Designing a nanobody against 5-carboxymethyl-2-hydroxymuconate isomerase

The target is 5-carboxymethyl-2-hydroxymuconate isomerase, an enzyme from bacteria of the order Rhodobacterales. The site of interest spans two helical stretches, rich in alanine, and nearby loops.

Target sequence: MPHADLKYSPDLSFDPQAMFTAIEQTILAHDSGSGDCKCRSYPAEASNHTHLLIEISMLTKPHRDEAFTRTLRDAIAAAVKHHLTQSCYISLAITYSDAMYLTDRHDVG

Starting nanobody (VHH) sequence: QVQLVESGGGLVQPGGSLRLSCAASGFTISDKYMSWVRQAPGEGFEWVSSILPDGIAIDGDSAKGRFTTSRDDAKNTLYLQMSNLQPEDTGVYYCATGGPYSPEDGGGSWGQGTQVTVSS

Co-folded model of the target and the binder:
Amino acid sequence: MPHADLKYSPDLSFDPQAMFTAIEQTILAHDSGSGDCKCRSYPAEASNHTHLLIEISMLTKPHRDEAFTRTLRDAIAAAVKHHLTQSCYISLAITYSDAMYLTDRHDVG
Amino acid sequence: QVQLVESGGGLVQPGGSLRLSCAASGFTISDKYMSWVRQAPGEGFEWVSSILPDGIAIDGDSAKGRFTTSRDDAKNTLYLQMSNLQPEDTGVYYCATGGPYSPEDGGGSWGQGTQVTVSS
């Protein structure tokens, strides 16, 4: 149940669906039990500098230690850069949720 | 049945080069995130590099600037071109589907590995 928030300066242009696919594929490849990653993009109304900030949240699990996280972080960053055609700052954070985090499916029927 | 078979390992002197191959069967290699992973004697597994389905190759710290990962879709084969090899590169090199830290979920397949020895 990972989430990815892509926050970016309005002068930065990229294909959001290609970016989301790259992020999701990379997470699933490193941890097949992670499930689908819910991705969103947020163009800033105002900003300075040309930049992309990616914030990824995942559940805390014993195998998601420092070595796992470092490898995943670097793999996602490299995959994302392939989809960027403009010079920009890029920052990427992976954060792990604790037991108070709720993930659920709401079905209407 | 998914099968991965590595080859191309051997004994090489420091500064030398090797090209490793990983022949895949039972699936289309371009549909998968593929990785090279190595294990030095008495150590854990170290991520070397990966290639995404769209053909983007990404490198771990040990591979940056010295190793090139590529794929030949017609031959269903993954490659690792290694250059400027050093004794620290000695180990068994594995081809795998997925990343090196995929825990016991059984989602990834690994080959049996090919030995690379860098010694004078």

All structures and outcomes here come from computer prediction, and none is a laboratory measurement. Numbering runs sequentially along each chain, without an antibody scheme, and CDR1, CDR2 and CDR3 are the binder's variable loops. Each candidate is made from the best design so far, called the baseline, and compared with it.

The swap Y33→N replaces a CDR1 tyrosine that rests against target T26, A29 and H30 and hydrogen-bonds to H30. Would dropping it from the panel mean missing a better binder? No, drop it; predicted binding declines. The candidate has no reliable placement on the target. Asparagine can form hydrogen bonds, but probably lacks the reach and broad surface of the ring.

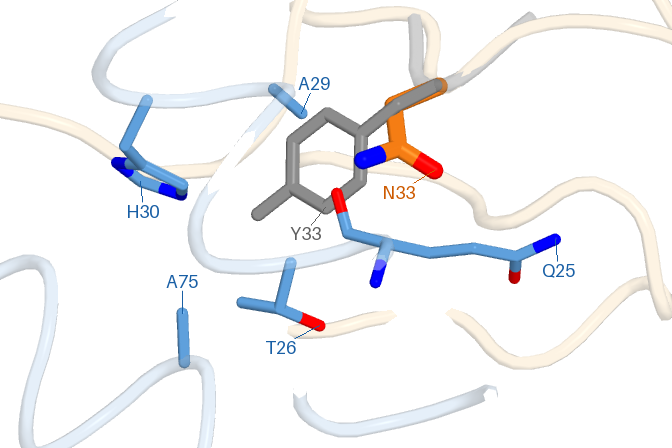
Y33→N is overlaid on the baseline pose near target T26, A29 and H30, with the old side chain gray, the new one orange and target residues blue. Throughout, dashed lines are the polar contacts of just the one model drawn; a bond that most other predictions lack is treated as absent in the text.

Is the interaction likely to be reinforced by G99→E, at a CDR3 glycine whose backbone hydrogen-bonds to that of target A29? No, it is predicted to be undermined, and the binding geometry becomes uncertain. Such a close approach between backbones may leave little room for a side chain.

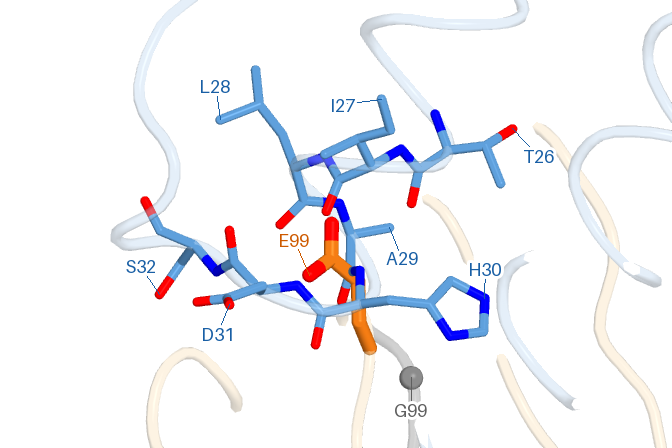
G99→E is overlaid on the baseline pose beside target A29, H30 and D31.

Does I56→K, which changes a CDR2 isoleucine lying against target H82, bring about stronger binding than the baseline's? No, modelled binding weakens, and no dependable arrangement emerges. A flexible, charged lysine is plausibly a poorer partner for the histidine ring than a compact hydrocarbon.

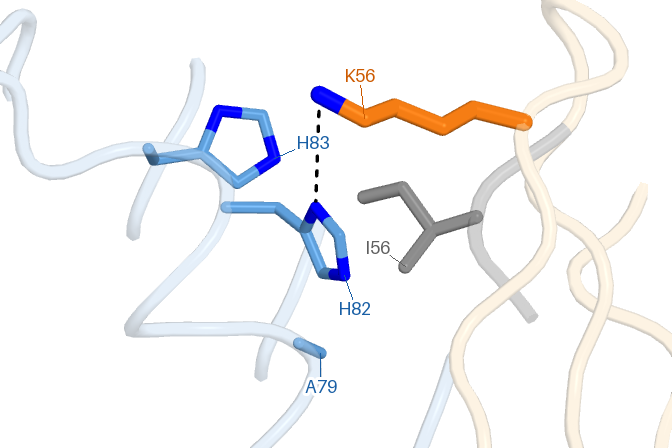
I56→K is shown with target A79, H82 and H83.

I56→T puts threonine at the same contact with target H82. Would leaving it out mean overlooking a better binder? No, leave it out; binding is expected to decline. Its position on the target is unresolved. Threonine branches like isoleucine but is smaller and more polar, so this result and the lysine one both suggest a need for nonpolar surface.

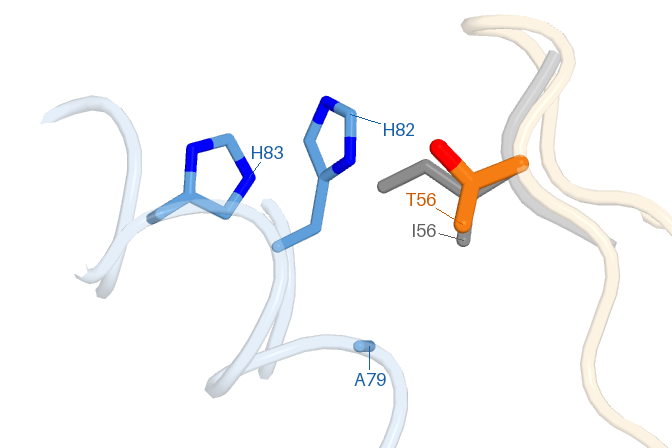
I56→T is superimposed on the baseline pose near target A79, H82 and H83.

Is G98→F, at a CDR3 glycine that only grazes target A29, likely to reinforce the interaction? No, the prediction is a weaker interaction, without a trustworthy bound structure. The ring may not fit, or the loop may need glycine's backbone freedom.

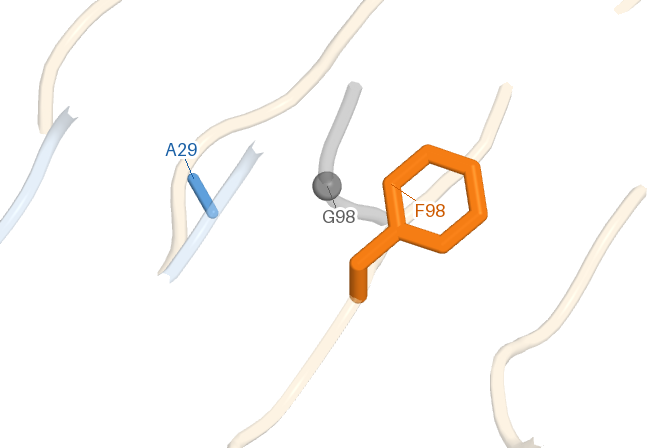
G98→F is overlaid on the baseline pose next to target A29.

D54→Q + D105→N neutralizes two binder aspartates. D54 in CDR2 brushes target H82 and H83, while D105 in CDR3 hydrogen-bonds to target S32 and lies near the similarly charged D31. Does the pair bring about stronger binding? No, computed binding weakens, and the new contacts cannot be assigned. Any relief of repulsion seems to be outweighed, though the cost cannot be traced to either swap.

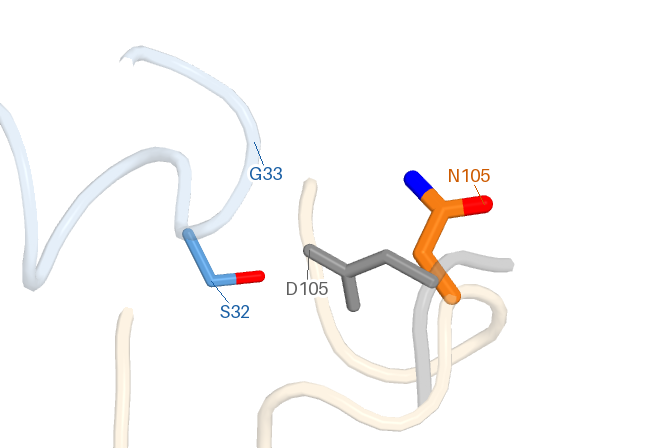
D105→N is shown beside target S32 and G33.

S102→T adds a methyl group to a CDR3 serine in marginal contact with target H30. Would dropping it mean missing a better binder? Yes, keep it; it is predicted to bind better and becomes the baseline. T102 hydrogen-bonds to the backbone of target A29 and H30, perhaps because branching holds its hydroxyl in a useful orientation. The gain comes even though binder K64 now sits near another positive residue, target K81.

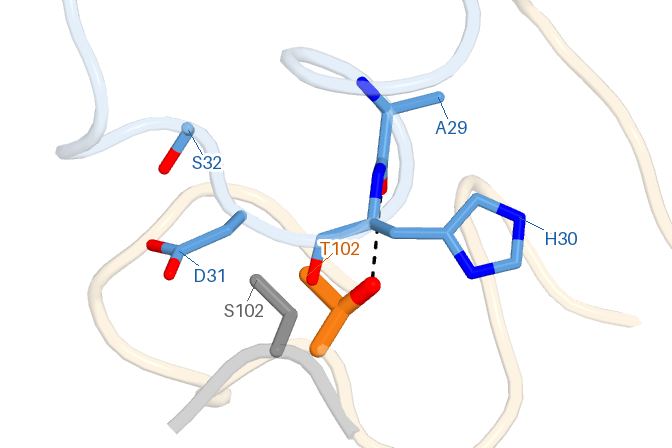
S102→T is shown with target A29, H30, D31 and S32.

Is the interaction likely to be reinforced by Y101→G, which removes a CDR3 ring lying against target A67 and F68? No, it is predicted to be severely undermined, with no clear binding mode left. Glycine presumably gives up the packing on this nonpolar patch and loosens the loop as well.

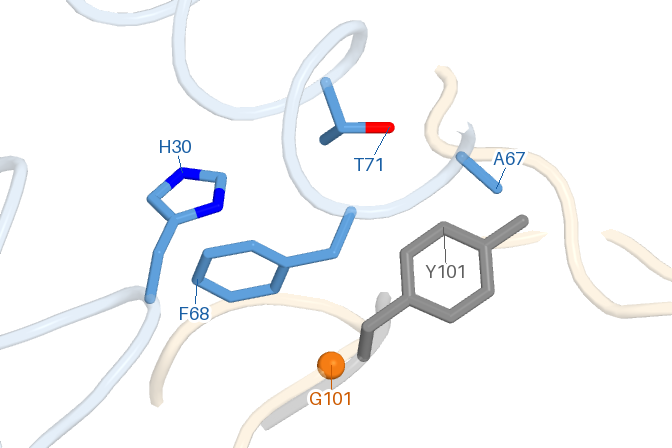
Y101→G is shown near target A67, F68 and T71.

Does G99→F, at the binder glycine that shares a backbone hydrogen bond with target A29, give stronger binding than the baseline? No, predicted binding weakens sharply, and the nanobody cannot be placed with confidence. Since both a charged and an aromatic replacement lose ground, glycine's small size or flexibility is probably what matters.

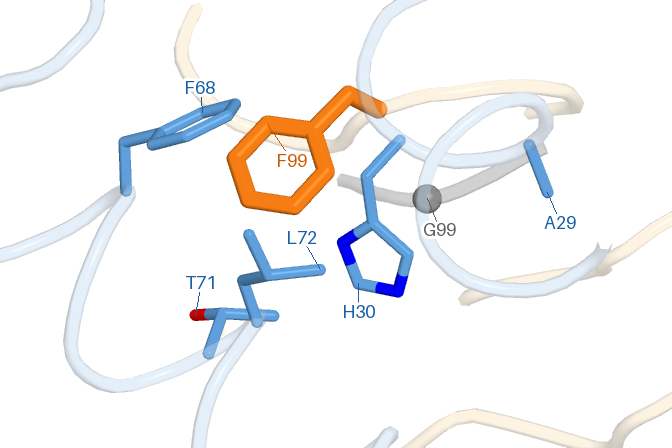
G99→F is shown among target A29, H30, F68 and T71.

Y33→H puts a different ring where the binder's tyrosine meets target T26 and A29 and hydrogen-bonds to H30. Would discarding it cost the panel a better binder? No, discard it; modelled binding falls steeply. No credible complex emerges. Like asparagine, histidine is shorter and more polar than tyrosine, and may be unable to supply the packing and the hydrogen bond together.

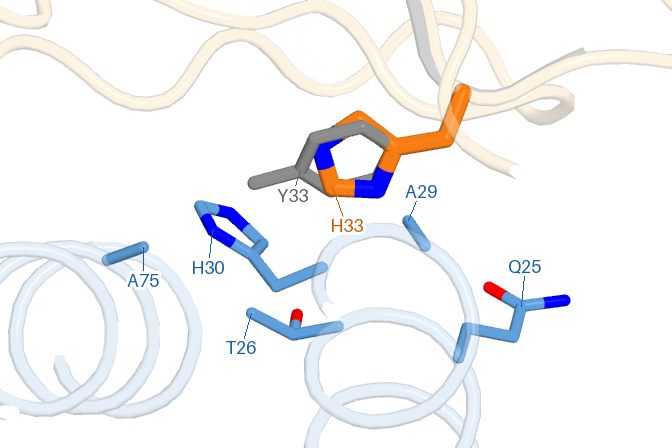
Y33→H is superimposed on the baseline pose by target T26, A29 and H30.

I29→L + L52→F changes a CDR1 residue with no consistent target contact and a CDR2 leucine that just reaches target Q25. Is the interaction likely to be reinforced? Yes, it is predicted to be greatly reinforced, and both swaps enter the baseline.

F52 lies against target Q25, T26 and A79, bridging the two helical stretches, while binder L29 still makes no lasting contact. Binder Y33 loses its packing with target T26, and binder D61 is no longer close to the like charge of target D74. The ring's added surface is the most visible explanation, but the two swaps are not tested separately.

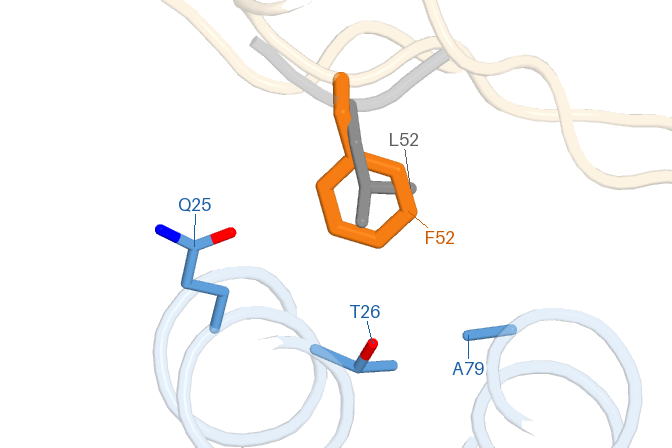
L52→F is shown with target Q25, T26 and A79.

Does I56→L, which rearranges the branching of the binder side chain against target H82, bring about stronger binding? No; computed binding roughly matches the baseline, which keeps I56. Leucine still covers H82, although contacts lapse between binder F52 and target A79 and between binder P103 and target D31. Set beside lysine and threonine, this suggests that nonpolar bulk matters more here than exact shape.

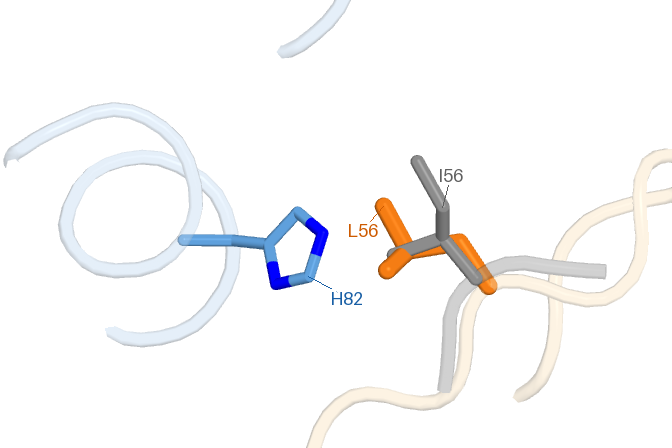
I56→L is shown beside target H82.

F52→Y + T102→S alters the binder ring touching target Q25, T26 and A79, along with the threonine that leans on target H30 and bonds to its backbone. Would dropping this candidate mean missing a better binder? No, drop it; predicted binding declines greatly.

The nanobody shifts on the target. Y52 hydrogen-bonds to T26 in place of the earlier packing, and S102 keeps the backbone bond but no longer packs against H30. Lost packing at either position could be responsible, and the earlier advantage of threonine over serine suggests that position 102 contributes.

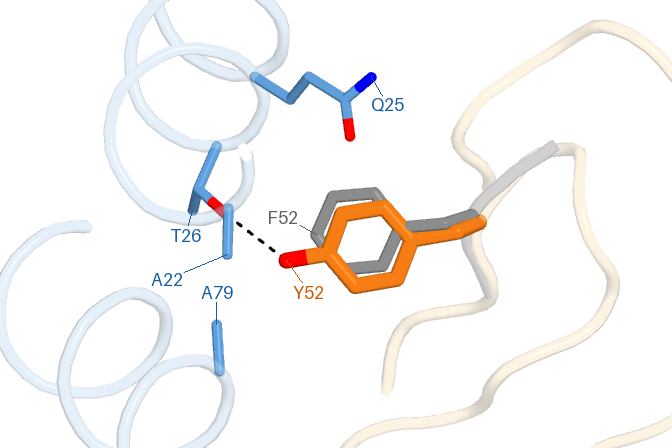
F52→Y is shown with target A22, Q25, T26 and A79.

Is the interaction likely to be reinforced by F52→L + P103→W, where the binder's phenylalanine meets target Q25, T26 and A79 and its CDR3 proline meets target D31 and H63? No, it is expected to be badly undermined, and the bound arrangement is uncertain. Leucine probably covers less of the helices, and tryptophan may crowd or reshape the loop, but their effects cannot be separated.

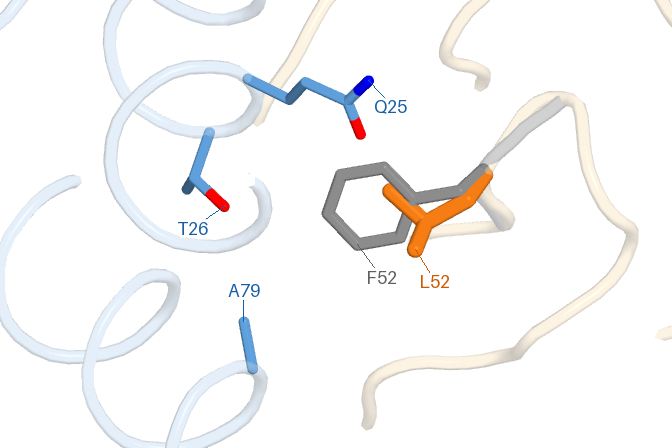
F52→L is overlaid on the baseline pose near target Q25, T26 and A79.

Does T102→N, at the binder threonine that touches target H30 and hydrogen-bonds to its backbone, bring about stronger binding? Yes, stronger binding is predicted, and N102 joins the baseline. It hydrogen-bonds to the backbone of target A29 and S32 and to the S32 side chain, while nestling against H30 and D31. The backbone bond between binder G99 and target A29, which had lapsed, returns. An amide offers separate donor and acceptor groups, which likely suits this stretch of exposed backbone better than a lone hydroxyl.

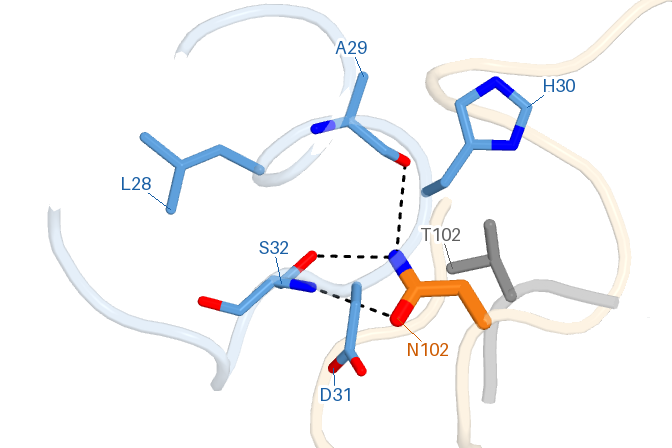
T102→N is shown with target A29, H30, D31 and S32.

K32→E reverses the charge of a CDR1 lysine that makes no persistent contact with the target. Would omitting it mean missing a better binder? No, omit it; modelled binding drops sharply, leaving no reliable placement. The contacts do not explain this loss.

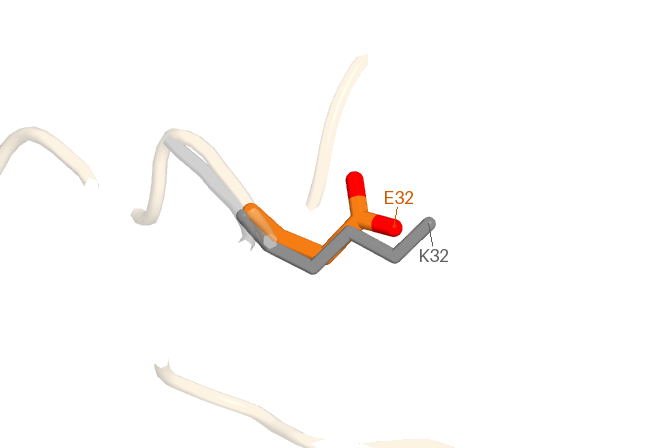
K32→E is overlaid on the baseline pose, with no target residue near enough to draw.

Is the interaction likely to be reinforced by K32→E + P53→R, which pairs that reversal with a swap at a CDR2 proline skimming target Q25? No, it is predicted to stay about as it is, and neither swap is carried forward. Binder E32 has no stable contact, and R53 only skims Q25. Arginine appears to offset the cost of K32→E, possibly by restoring some positive charge, though no new contact accounts for it.

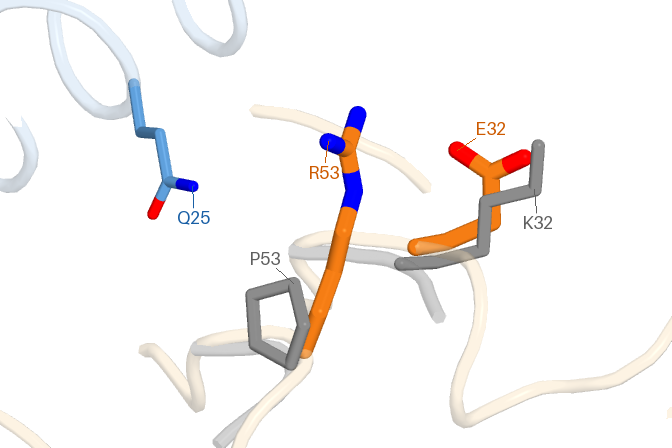
K32→E + P53→R is shown with target Q25.

F52→L + I58→M changes two CDR2 residues, the first now resting on target Q25 and A79 and the second on A75, A78 and A79. Does it bring about stronger binding than the baseline's? No, computed binding weakens greatly, with no well-defined complex. The alanines offer a shallow surface that may favor a broad ring and a firm, branched side chain over these replacements. Neither swap can be blamed alone.

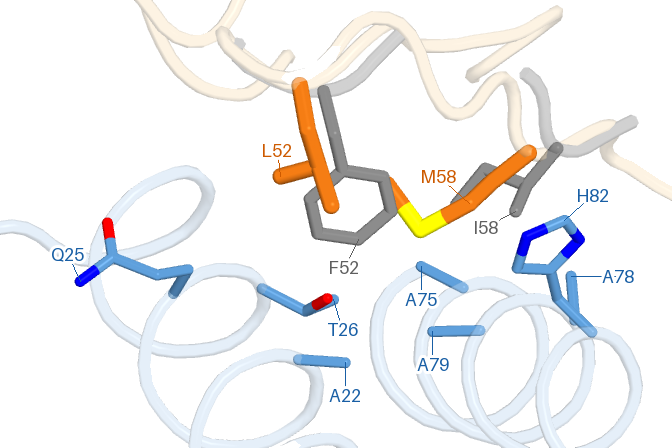
F52→L + I58→M is shown with target Q25, A75, A78 and A79.

F52→W + P100→V enlarges the binder ring against target Q25 and A79 and replaces a CDR3 proline touching target T71. Would dropping it mean missing a better binder? No, drop it; binding is predicted to decline steeply, and its contacts are unresolved. Tryptophan may be too large, valine may fail to hold the loop's shape, or both.

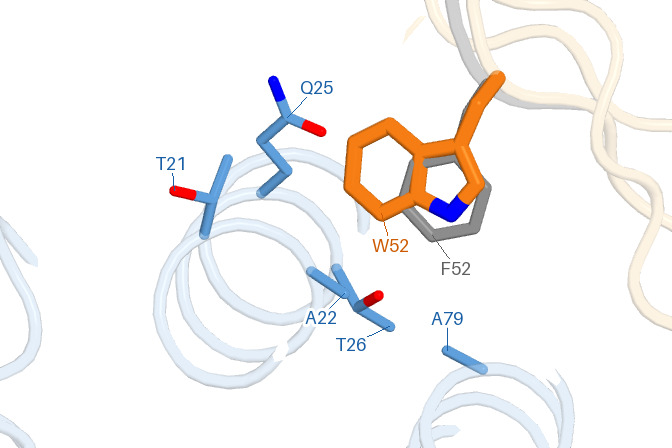
F52→W is superimposed on the baseline pose near target A22, Q25, T26 and A79.

The best design overall carries I29→L + L52→F + S102→N, the last reached by way of threonine. It is predicted to bind far better than the starting nanobody, and its interface is modelled with confidence.

Final sequence: QVQLVESGGGLVQPGGSLRLSCAASGFTLSDKYMSWVRQAPGEGFEWVSSIFPDGIAIDGDSAKGRFTTSRDDAKNTLYLQMSNLQPEDTGVYYCATGGPYNPEDGGGSWGQGTQVTVSS

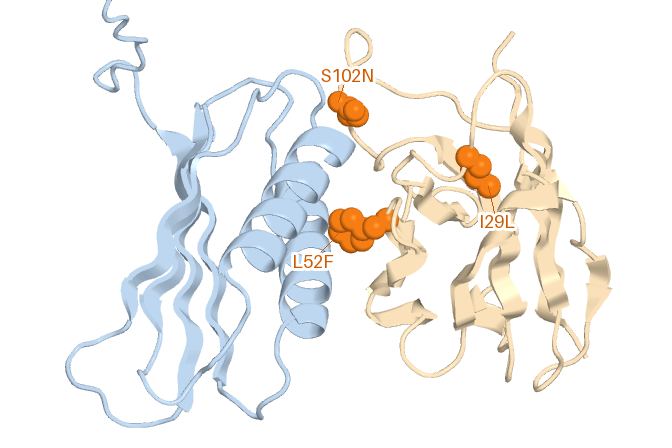
The whole final complex shows the target in pale blue, the binder in pale orange and the side chains that differ from the start as orange spheres.

On this target's helices, the predictions favor aromatic and nonpolar side chains. Binder Y33 packs against target A29 and H30 and hydrogen-bonds to H30, while binder Y101 covers A67 and F68. Phenylalanine at binder position 52, introduced together with L29, spans target Q25 and A79. Isoleucine or leucine at binder position 56 suits target H82, and binder I58 and framework W47 extend the packing along the helix from T71 to A79.

Along target A29 to S32, the predictions favor a close fit with hydrogen bonds to the backbone. That means glycine at binder position 99 and a small polar residue at 102, where asparagine does better than threonine, and threonine better than serine.

They disfavor shorter polar residues at binder position 33, polar or charged ones at 56, added bulk at 98 or 99, loss of the ring at 101, and K32→E on its own. Neutralizing binder D54 and D105 together also lowers predicted binding. So does every candidate that replaces F52, though each includes a second swap, so the case for keeping F52, I58, P100 and P103 rests on paired changes.